A loop phenylalanine is the lone aromatic residue at this site on a glutaredoxin family protein from a Candidatus Bathyarchaeota archaeon. Around it lie small loop residues and helices bearing greasy and charged side chains. The binder is a nanobody. Every structure and outcome here is computed, not measured.

Target: METVIVDGTNTKNKVFLYTLSTCGWCKKLRELLSENSVRYEYMELDKATREDQLEAVEELKARKLPVAFPITVINDETVIQGFKKDELVGALGL

Starting nanobody: QVQLVESGGGLVQVGGSLRLSCVVSGSTFSDANVGWYRQAPGKRREMVADIYSFGLEEYAGSVKGRFTISRDNAKKTSYLQMNNVKPEDTGVYYCRLEFFGDYWGQGTQVTVSS

Modelled complex:
Amino acid sequence: METVIVDGTNTKNKVFLYTLSTCGWCKKLRELLSENSVRYEYMELDKATREDQLEAVEELKARKLPVAFPITVINDETVIQGFKKDELVGALGL
Amino acid sequence: QVQLVESGGGLVQVGGSLRLSCVVSGSTFSDANVGWYRQAPGKRREMVADIYSFGLEEYAGSVKGRFTISRDNAKKTSYLQMNNVKPEDTGVYYCRLEFFGDYWGQGTQVTVSS
């Protein structure tokens, strides 16, 4: 499964994003993380191979999550769906 | 608010074809998933096909190879092309929009006759 790592000095949390490259809210989420120097990893499903898309959908369904973006996974435990700025700031300690 | 309007239903002969349309208003369409569900009399509503915002398609086993789901983001419209229809395809067909919540249309009747 191909992902992109965006480096940053804030490594307090493991942050993974499921995104679409054309999604405005996904762009705002990444801007928030970069503005706060947060290291994160993300996938762009609209640019992924069909195999990677199927794997991601299976993973989201196994977690009982809607297949709608963005999705932020924090420390493999906390899931925030959508660009919920206040919730993201709180969960990441920003 | 968000509205989904299905059209294209009607009477179709066994083995025939029919194309359903679902026009969405009041919401961002391109980031949403779209699905088609159906309900026959006395049965539960069942998934027929889904198309995700990123283009991946999923089909119920009973319609694979006969039905094709598609979307046109510019027109905020989803289509369900129904080919080689069977009597068991009879029912009310509903459009579903999924974008951090579910929105449903009112349904369109498809009746397959021999």
């Amino acid at each position: 499964m191909e992902t992109v790592i965006v480096d940053g000095t804030n490594t307090k949390n493991k942050v993974f994003l499921y995104t679409l490259s054309t999604c405005g809210w996904c762009k705002k989420l990444r801007e928030l993380l970069s503005e706060n120097s947060v290291r994160y990893e993300y996938m762009e499903l609209d640019k992924a191979t069909r195999e990677d898309q199927l794997e991601a959908v299976e993973e989201l369904k196994a977690r009982k999550l809607p297949v709608a973006f963005p999705i932020t996974v924090i420390n493999d435990e906390t899931v925030i769906q959508g660009f919920k700025k206040d919730e993201l700031v709180g969960a990441l300690g920003l | 608010q968000v509205q989904l309007v299905e059209s294209g239903g009607g009477l179709v002969q066994v083995g025939g074809s029919l194309r359903l349309s679902c026009v969405v208003s009041g919401s961002t369409f391109s980031d949403a998933n779209v699905g088609w569900y159906r309900q026959a009399p006395g049965k539960r509503r069942e998934m027929v096909a889904d198309i995700y915002s990123f283009g991946l398609e999923e089909y119920a086993g009973s319609v694979k190879g006969r039905f094709t789901i598609s979307r046109d983001n510019a027109k905020k419209t989803s289509y369900l092309q129904m080919n080689n229809v069977k009597p068991e395809d009879t029912g009310v067909y509903y459009c579903r929009l999924e974008f951090f919540g579910d929105y449903w249309g009112q349904g369109t009747q498809v009746t397959v006759s021999s």

Numbering is sequential along each chain, not an antibody scheme. Initially, the binder's CDR2 (Y52, F54, L56, E58) faces the target's helical surface, while N33 in CDR1 and F100 in CDR3 meet the target's V67 to F69 loop. Each trial edits the running best.

## Trial 1

What does Y52->K + F100->P do to the starting design?

Prediction: Binding is reduced. Binder Y52 rests on target V57 and V67 and hydrogen-bonds to K61; lysine keeps only V67 and may repel K61. Proline gives up F100's contacts with target A68, F69, Q81 and G82, although binder F99 now reaches A68. The starting design stays.

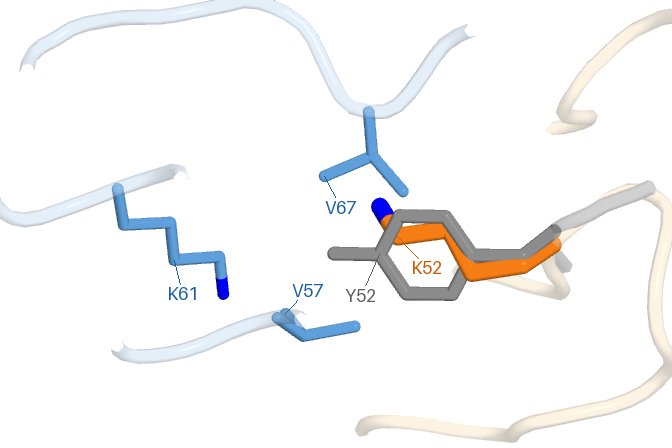
Y52->K near target V57, K61 and V67, with the old side chain gray, the new orange and target residues blue. Dashes in these pictures mark polar contacts in a single prediction; the text goes by what most predictions agree on, which may be fewer bonds.

## Trial 2

How does E58->I + F99->G fare?

Prediction: It comes out ahead and becomes the running best. Binder position 58 trades a salt bridge with target K61 for packing against target L54, a natural partner for isoleucine. In CDR3, G99 grazes target P66, V67 and A68, where F99 had no steady contact. Binder E57 also gains a backbone hydrogen bond to target R50. Either edit could be responsible.

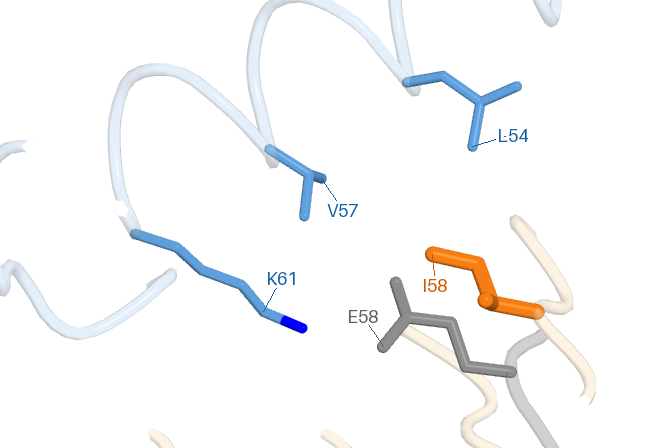
E58->I with target L54, V57 and K61.

## Trial 3

What follows from N33->S + E57->Y?

Prediction: The effect is negative, and neither edit is kept. Binder N33 hydrogen-bonds to the backbone of target V67, which the shorter serine only brushes. Tyrosine retains the backbone bond to target R50 but removes a negative charge near that arginine.

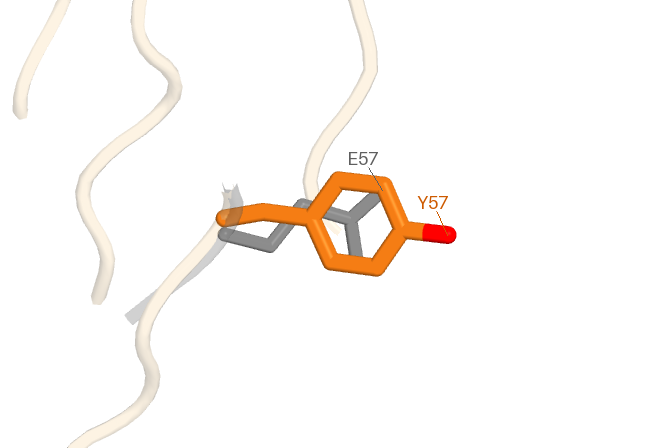
E57->Y, with no target residue close enough to be drawn.

## Trial 4

What happens with L56->F + F100->M?

Prediction: Binding is greatly reduced, so both are dropped. Binder F56 keeps leucine's contacts with target R50, Q53 and L54 and adds V57, but binder I58 loses target L54, perhaps through crowding. Flexible methionine only skims target A68, whereas F100 lay against A68 and Q81.

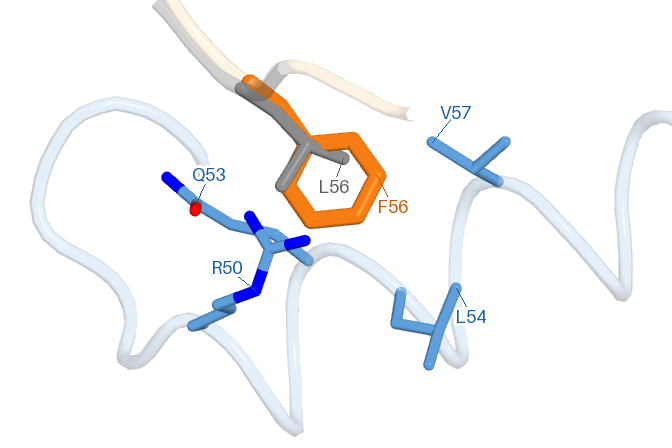
L56->F with target R50, Q53, L54 and V57.

## Trial 5

Where does Y52->F + F54->V leave the design?

Prediction: Far behind the running best. Binder F54 nestles among target L20, L45, D46, Q53, V57, V67 and F69; valine reaches only V57, K61 and V67, probably leaving this largely greasy pocket underfilled. Without its hydroxyl, binder position 52 loses the K61 hydrogen bond and lies against target R50 and V57. Binder I58 also leaves target L54.

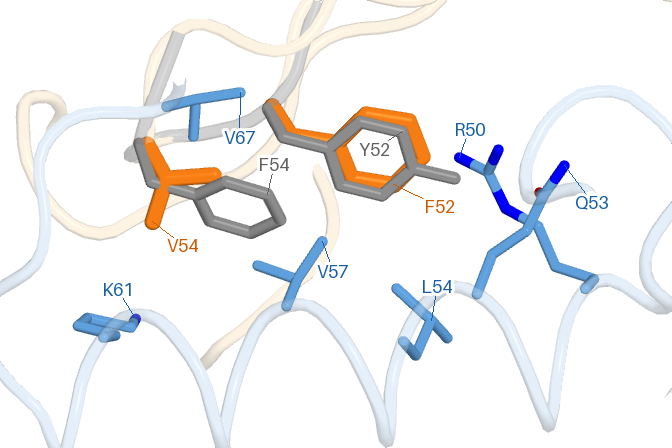
F54->V + Y52->F, the old binder overlaid on the new pose, with target R50, Q53, L54, V57, K61 and V67.

## Trial 6

What is the effect of V34->P + E57->D?

Prediction: Binding is improved, and both edits carry forward. Binder D57 keeps the backbone bond to target R50 and adds a salt bridge, suggesting that the shorter acid is better placed. Binder position 34 has no steady contact before or after, though proline may shape CDR1. Binder E98 now meets target P66 and hydrogen-bonds to the V67 backbone.

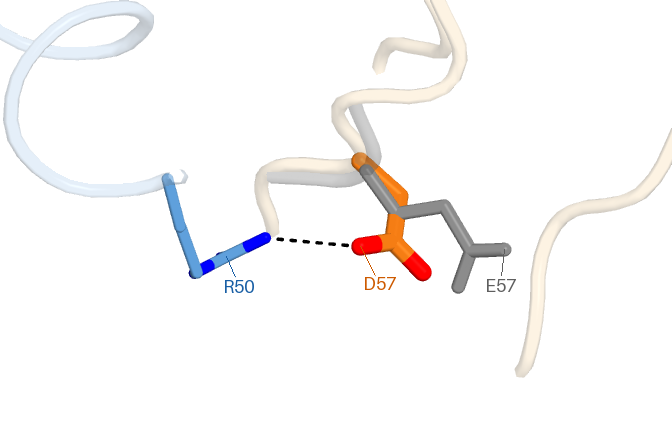
E57->D with target R50.

## Trial 7

How does N33->Q + D50->E compare?

Prediction: The pair impairs binding and is set aside. Binder Q33 keeps the backbone bond to target V67 and adds packing there, while binder E50 preserves D50's salt bridge with target K61. However, binder E98 loses its bond to V67, possibly because the longer side chains disturb the local fit.

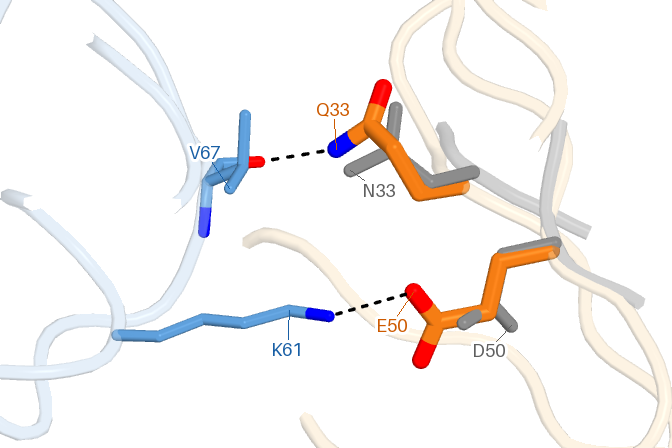
N33->Q + D50->E with target K61 and V67.

## Trial 8

What comes of Y52->Q + I58->Y?

Prediction: The effect is negative; the running best stands. Binder Q52 holds target V67 but loses V57 and K61, while Y58 touches target L54 as isoleucine did. Binder F54 slips off target V57 and V67, and E98 off P66, so the Y52 ring may help seat its neighbors.

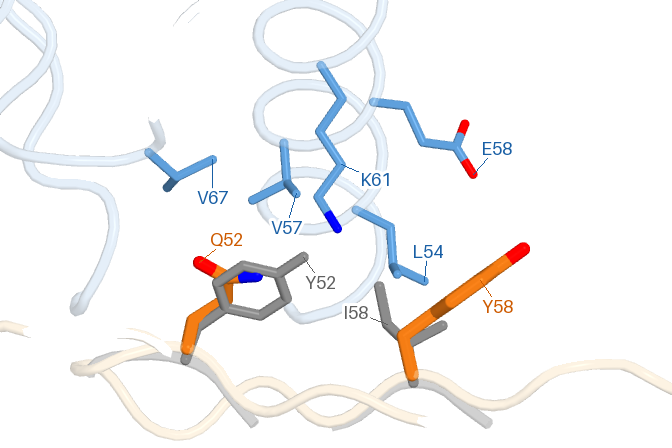
Y52->Q + I58->Y with target L54, V57, E58, K61 and V67.

## Trial 9

What does N33->G + D57->S change?

Prediction: Binding is reduced, and the edits are discarded. Glycine has no side chain to bond with target V67, and serine keeps the backbone bond to target R50 but cannot form the salt bridge. Binder E98 also loses target P66 and V67. A new backbone bond from binder F54 to target Q53 apparently does not compensate.

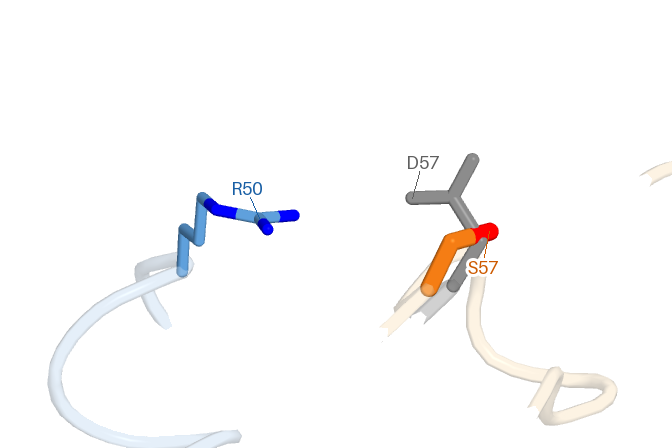
D57->S with target R50.

## Trial 10

How does Y52->F + L56->I perform?

Prediction: It falls far behind and is not kept. Binder F52 still covers target V57 and V67 but cannot hydrogen-bond to K61. Isoleucine, branching nearer the backbone than leucine, retains target Q53 and L54 but loses R50. Binder I58 parts from target L54 too.

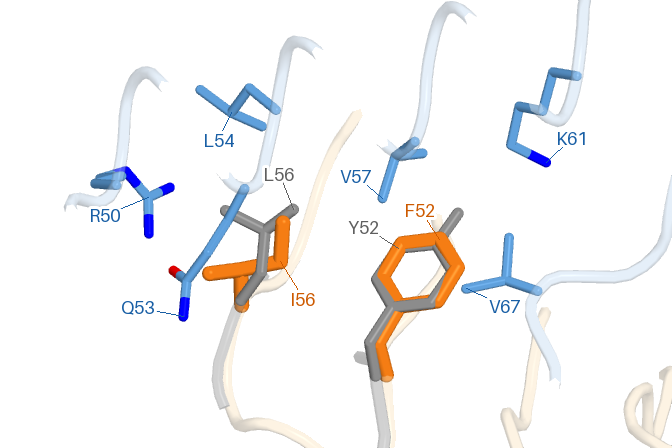
L56->I + Y52->F with target R50, Q53, L54, V57, K61 and V67.

## Trial 11

What results from T28->N + F100->W?

Prediction: The effect is positive, giving a new running best. Here binder F100 touches target A68, F69 and G82, and tryptophan extends to Q81. Its broader ring plausibly covers this patch more fully. Position 28 in CDR1 makes no steady contact either way, but an indirect contribution remains possible.

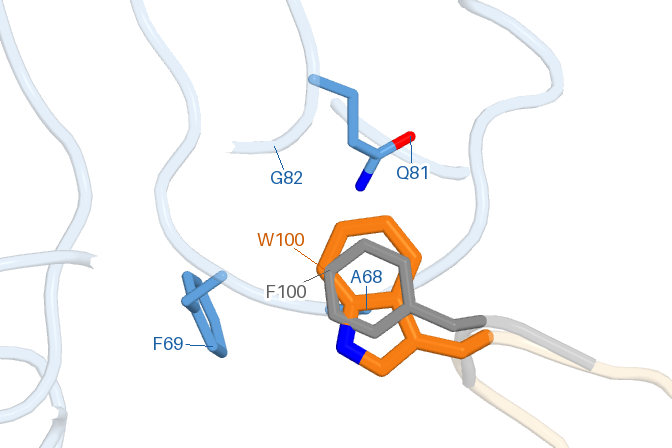
F100->W with target A68, F69, Q81 and G82.

## Trial 12

What about Y52->F + L56->A?

Prediction: These edits impair binding and are dropped. Binder L56 spans target R50, Q53, L54 and V57; alanine reaches only Q53. Target K61 loses both the Y52 hydrogen bond and the salt bridge to binder D50, while binder N33 gains packing on target V67. The contacts do not explain why this setback is milder than trial 10's, which began from a different running best.

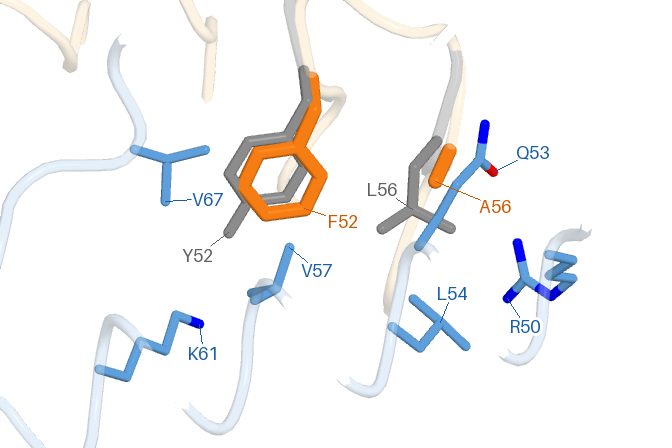
L56->A + Y52->F with target R50, Q53, L54, V57, K61 and V67.

## Trial 13

Where does F54->N + E98->L lead?

Prediction: Binding is sharply reduced, and the running best remains. The nanobody adopts a different pose. Binder N54, small and polar, leaves the greasy pocket and hydrogen-bonds to target N75. Leucine cannot make E98's side-chain hydrogen bond to target V67 and instead lies against target T9 and T11.

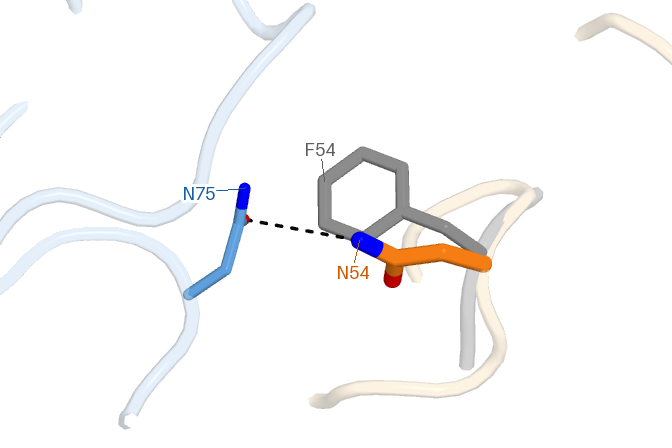
F54->N, the old binder overlaid on the new pose, with target N75.

## Trial 14

What does Y52->P + L56->G do?

Prediction: The effect is strongly negative, and neither is kept. The model cannot place the binder reliably, so new contacts are unknown. The edits remove the side chains covering target R50, Q53, L54, V57, K61 and V67, and may also distort CDR2.

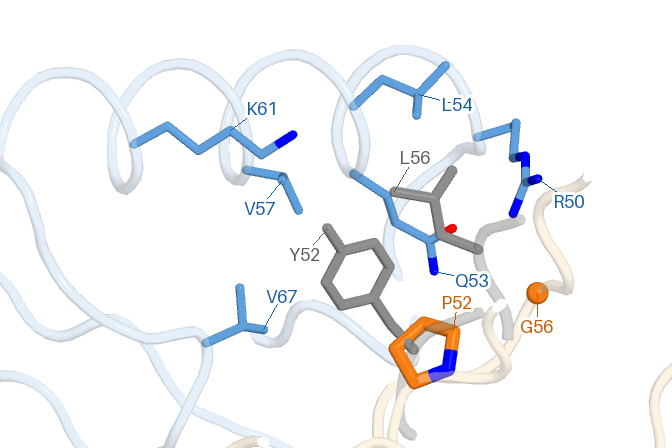
L56->G + Y52->P with target R50, Q53, L54, V57, K61 and V67.

## Trial 15

How does Y52->W + F54->G turn out?

Prediction: It comes out far behind and is discarded. Again, no dependable pose emerges. Glycine offers nothing to the pocket that binder F54 filled, and tryptophan lacks the hydroxyl that Y52 presents to target K61.

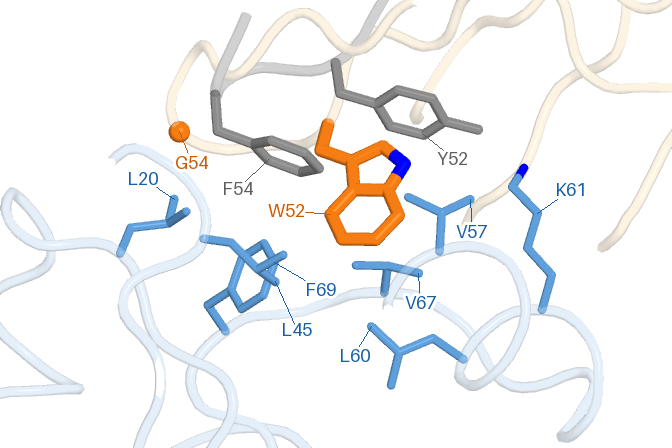
Y52->W + F54->G with target L20, L45, V57, L60, K61, V67 and F69.

## Trial 16

What is the outcome of D57->I + W100->F?

Prediction: Binding is reduced, so the running best holds. Binder I57 retains the backbone bond to target R50 but forfeits the salt bridge. Phenylalanine keeps only target A68, giving up tryptophan's reach to F69, Q81 and G82. Both losses may matter.

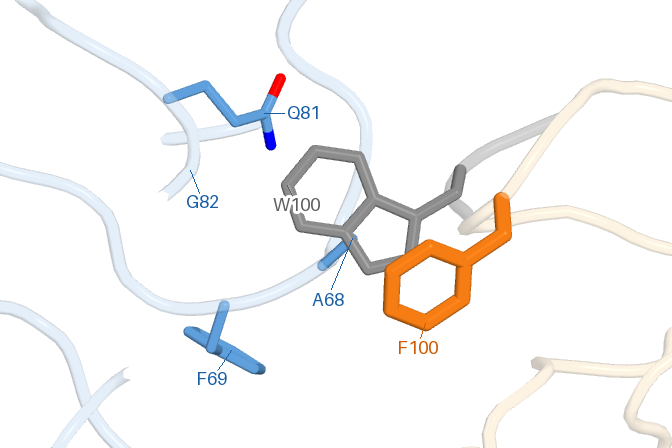
W100->F with target A68, F69, Q81 and G82.

## What the target wants

The overall best comes from trial 11 and carries T28->N + V34->P + E57->D + E58->I + F99->G + F100->W. Its predicted binding is greatly improved over the start, with a confidently modelled interface.

Best design: QVQLVESGGGLVQVGGSLRLSCVVSGSNFSDANPGWYRQAPGKRREMVADIYSFGLDIYAGSVKGRFTISRDNAKKTSYLQMNNVKPEDTGVYYCRLEGWGDYWGQGTQVTVSS

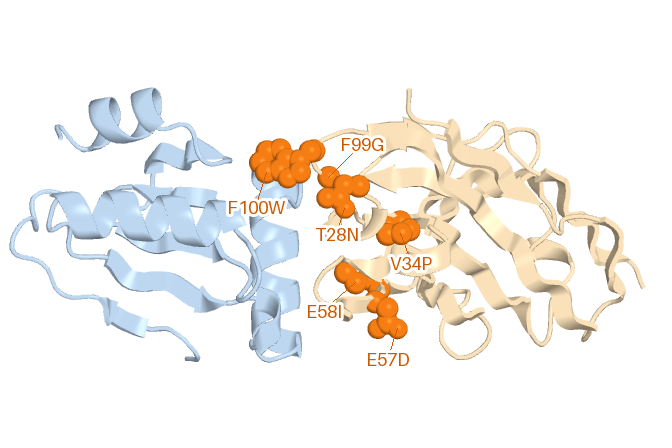
The final complex, target pale blue and binder pale orange, with side chains that differ from the start as orange spheres.

The predictions favor an aromatic core in CDR2: binder F54 in the pocket around target L20, L45 and F69, and Y52 laying its ring on target V57 and V67 with its hydroxyl toward K61. Binder L56 and I58 supply aliphatic packing around target L54. Short acids suit the basic residues, with binder D57 facing target R50 and binder D50 facing target K61. Along the target's loop, binder N33 and E98 bond to the V67 backbone, and the broad ring of W100 covers A68, F69, Q81 and G82.

Because edits came in pairs, individual preferences are inferences. The predictions argue against shrinking binder F54 or W100, replacing Y52, N33 or L56 even with close relatives, and removing the charge of D57.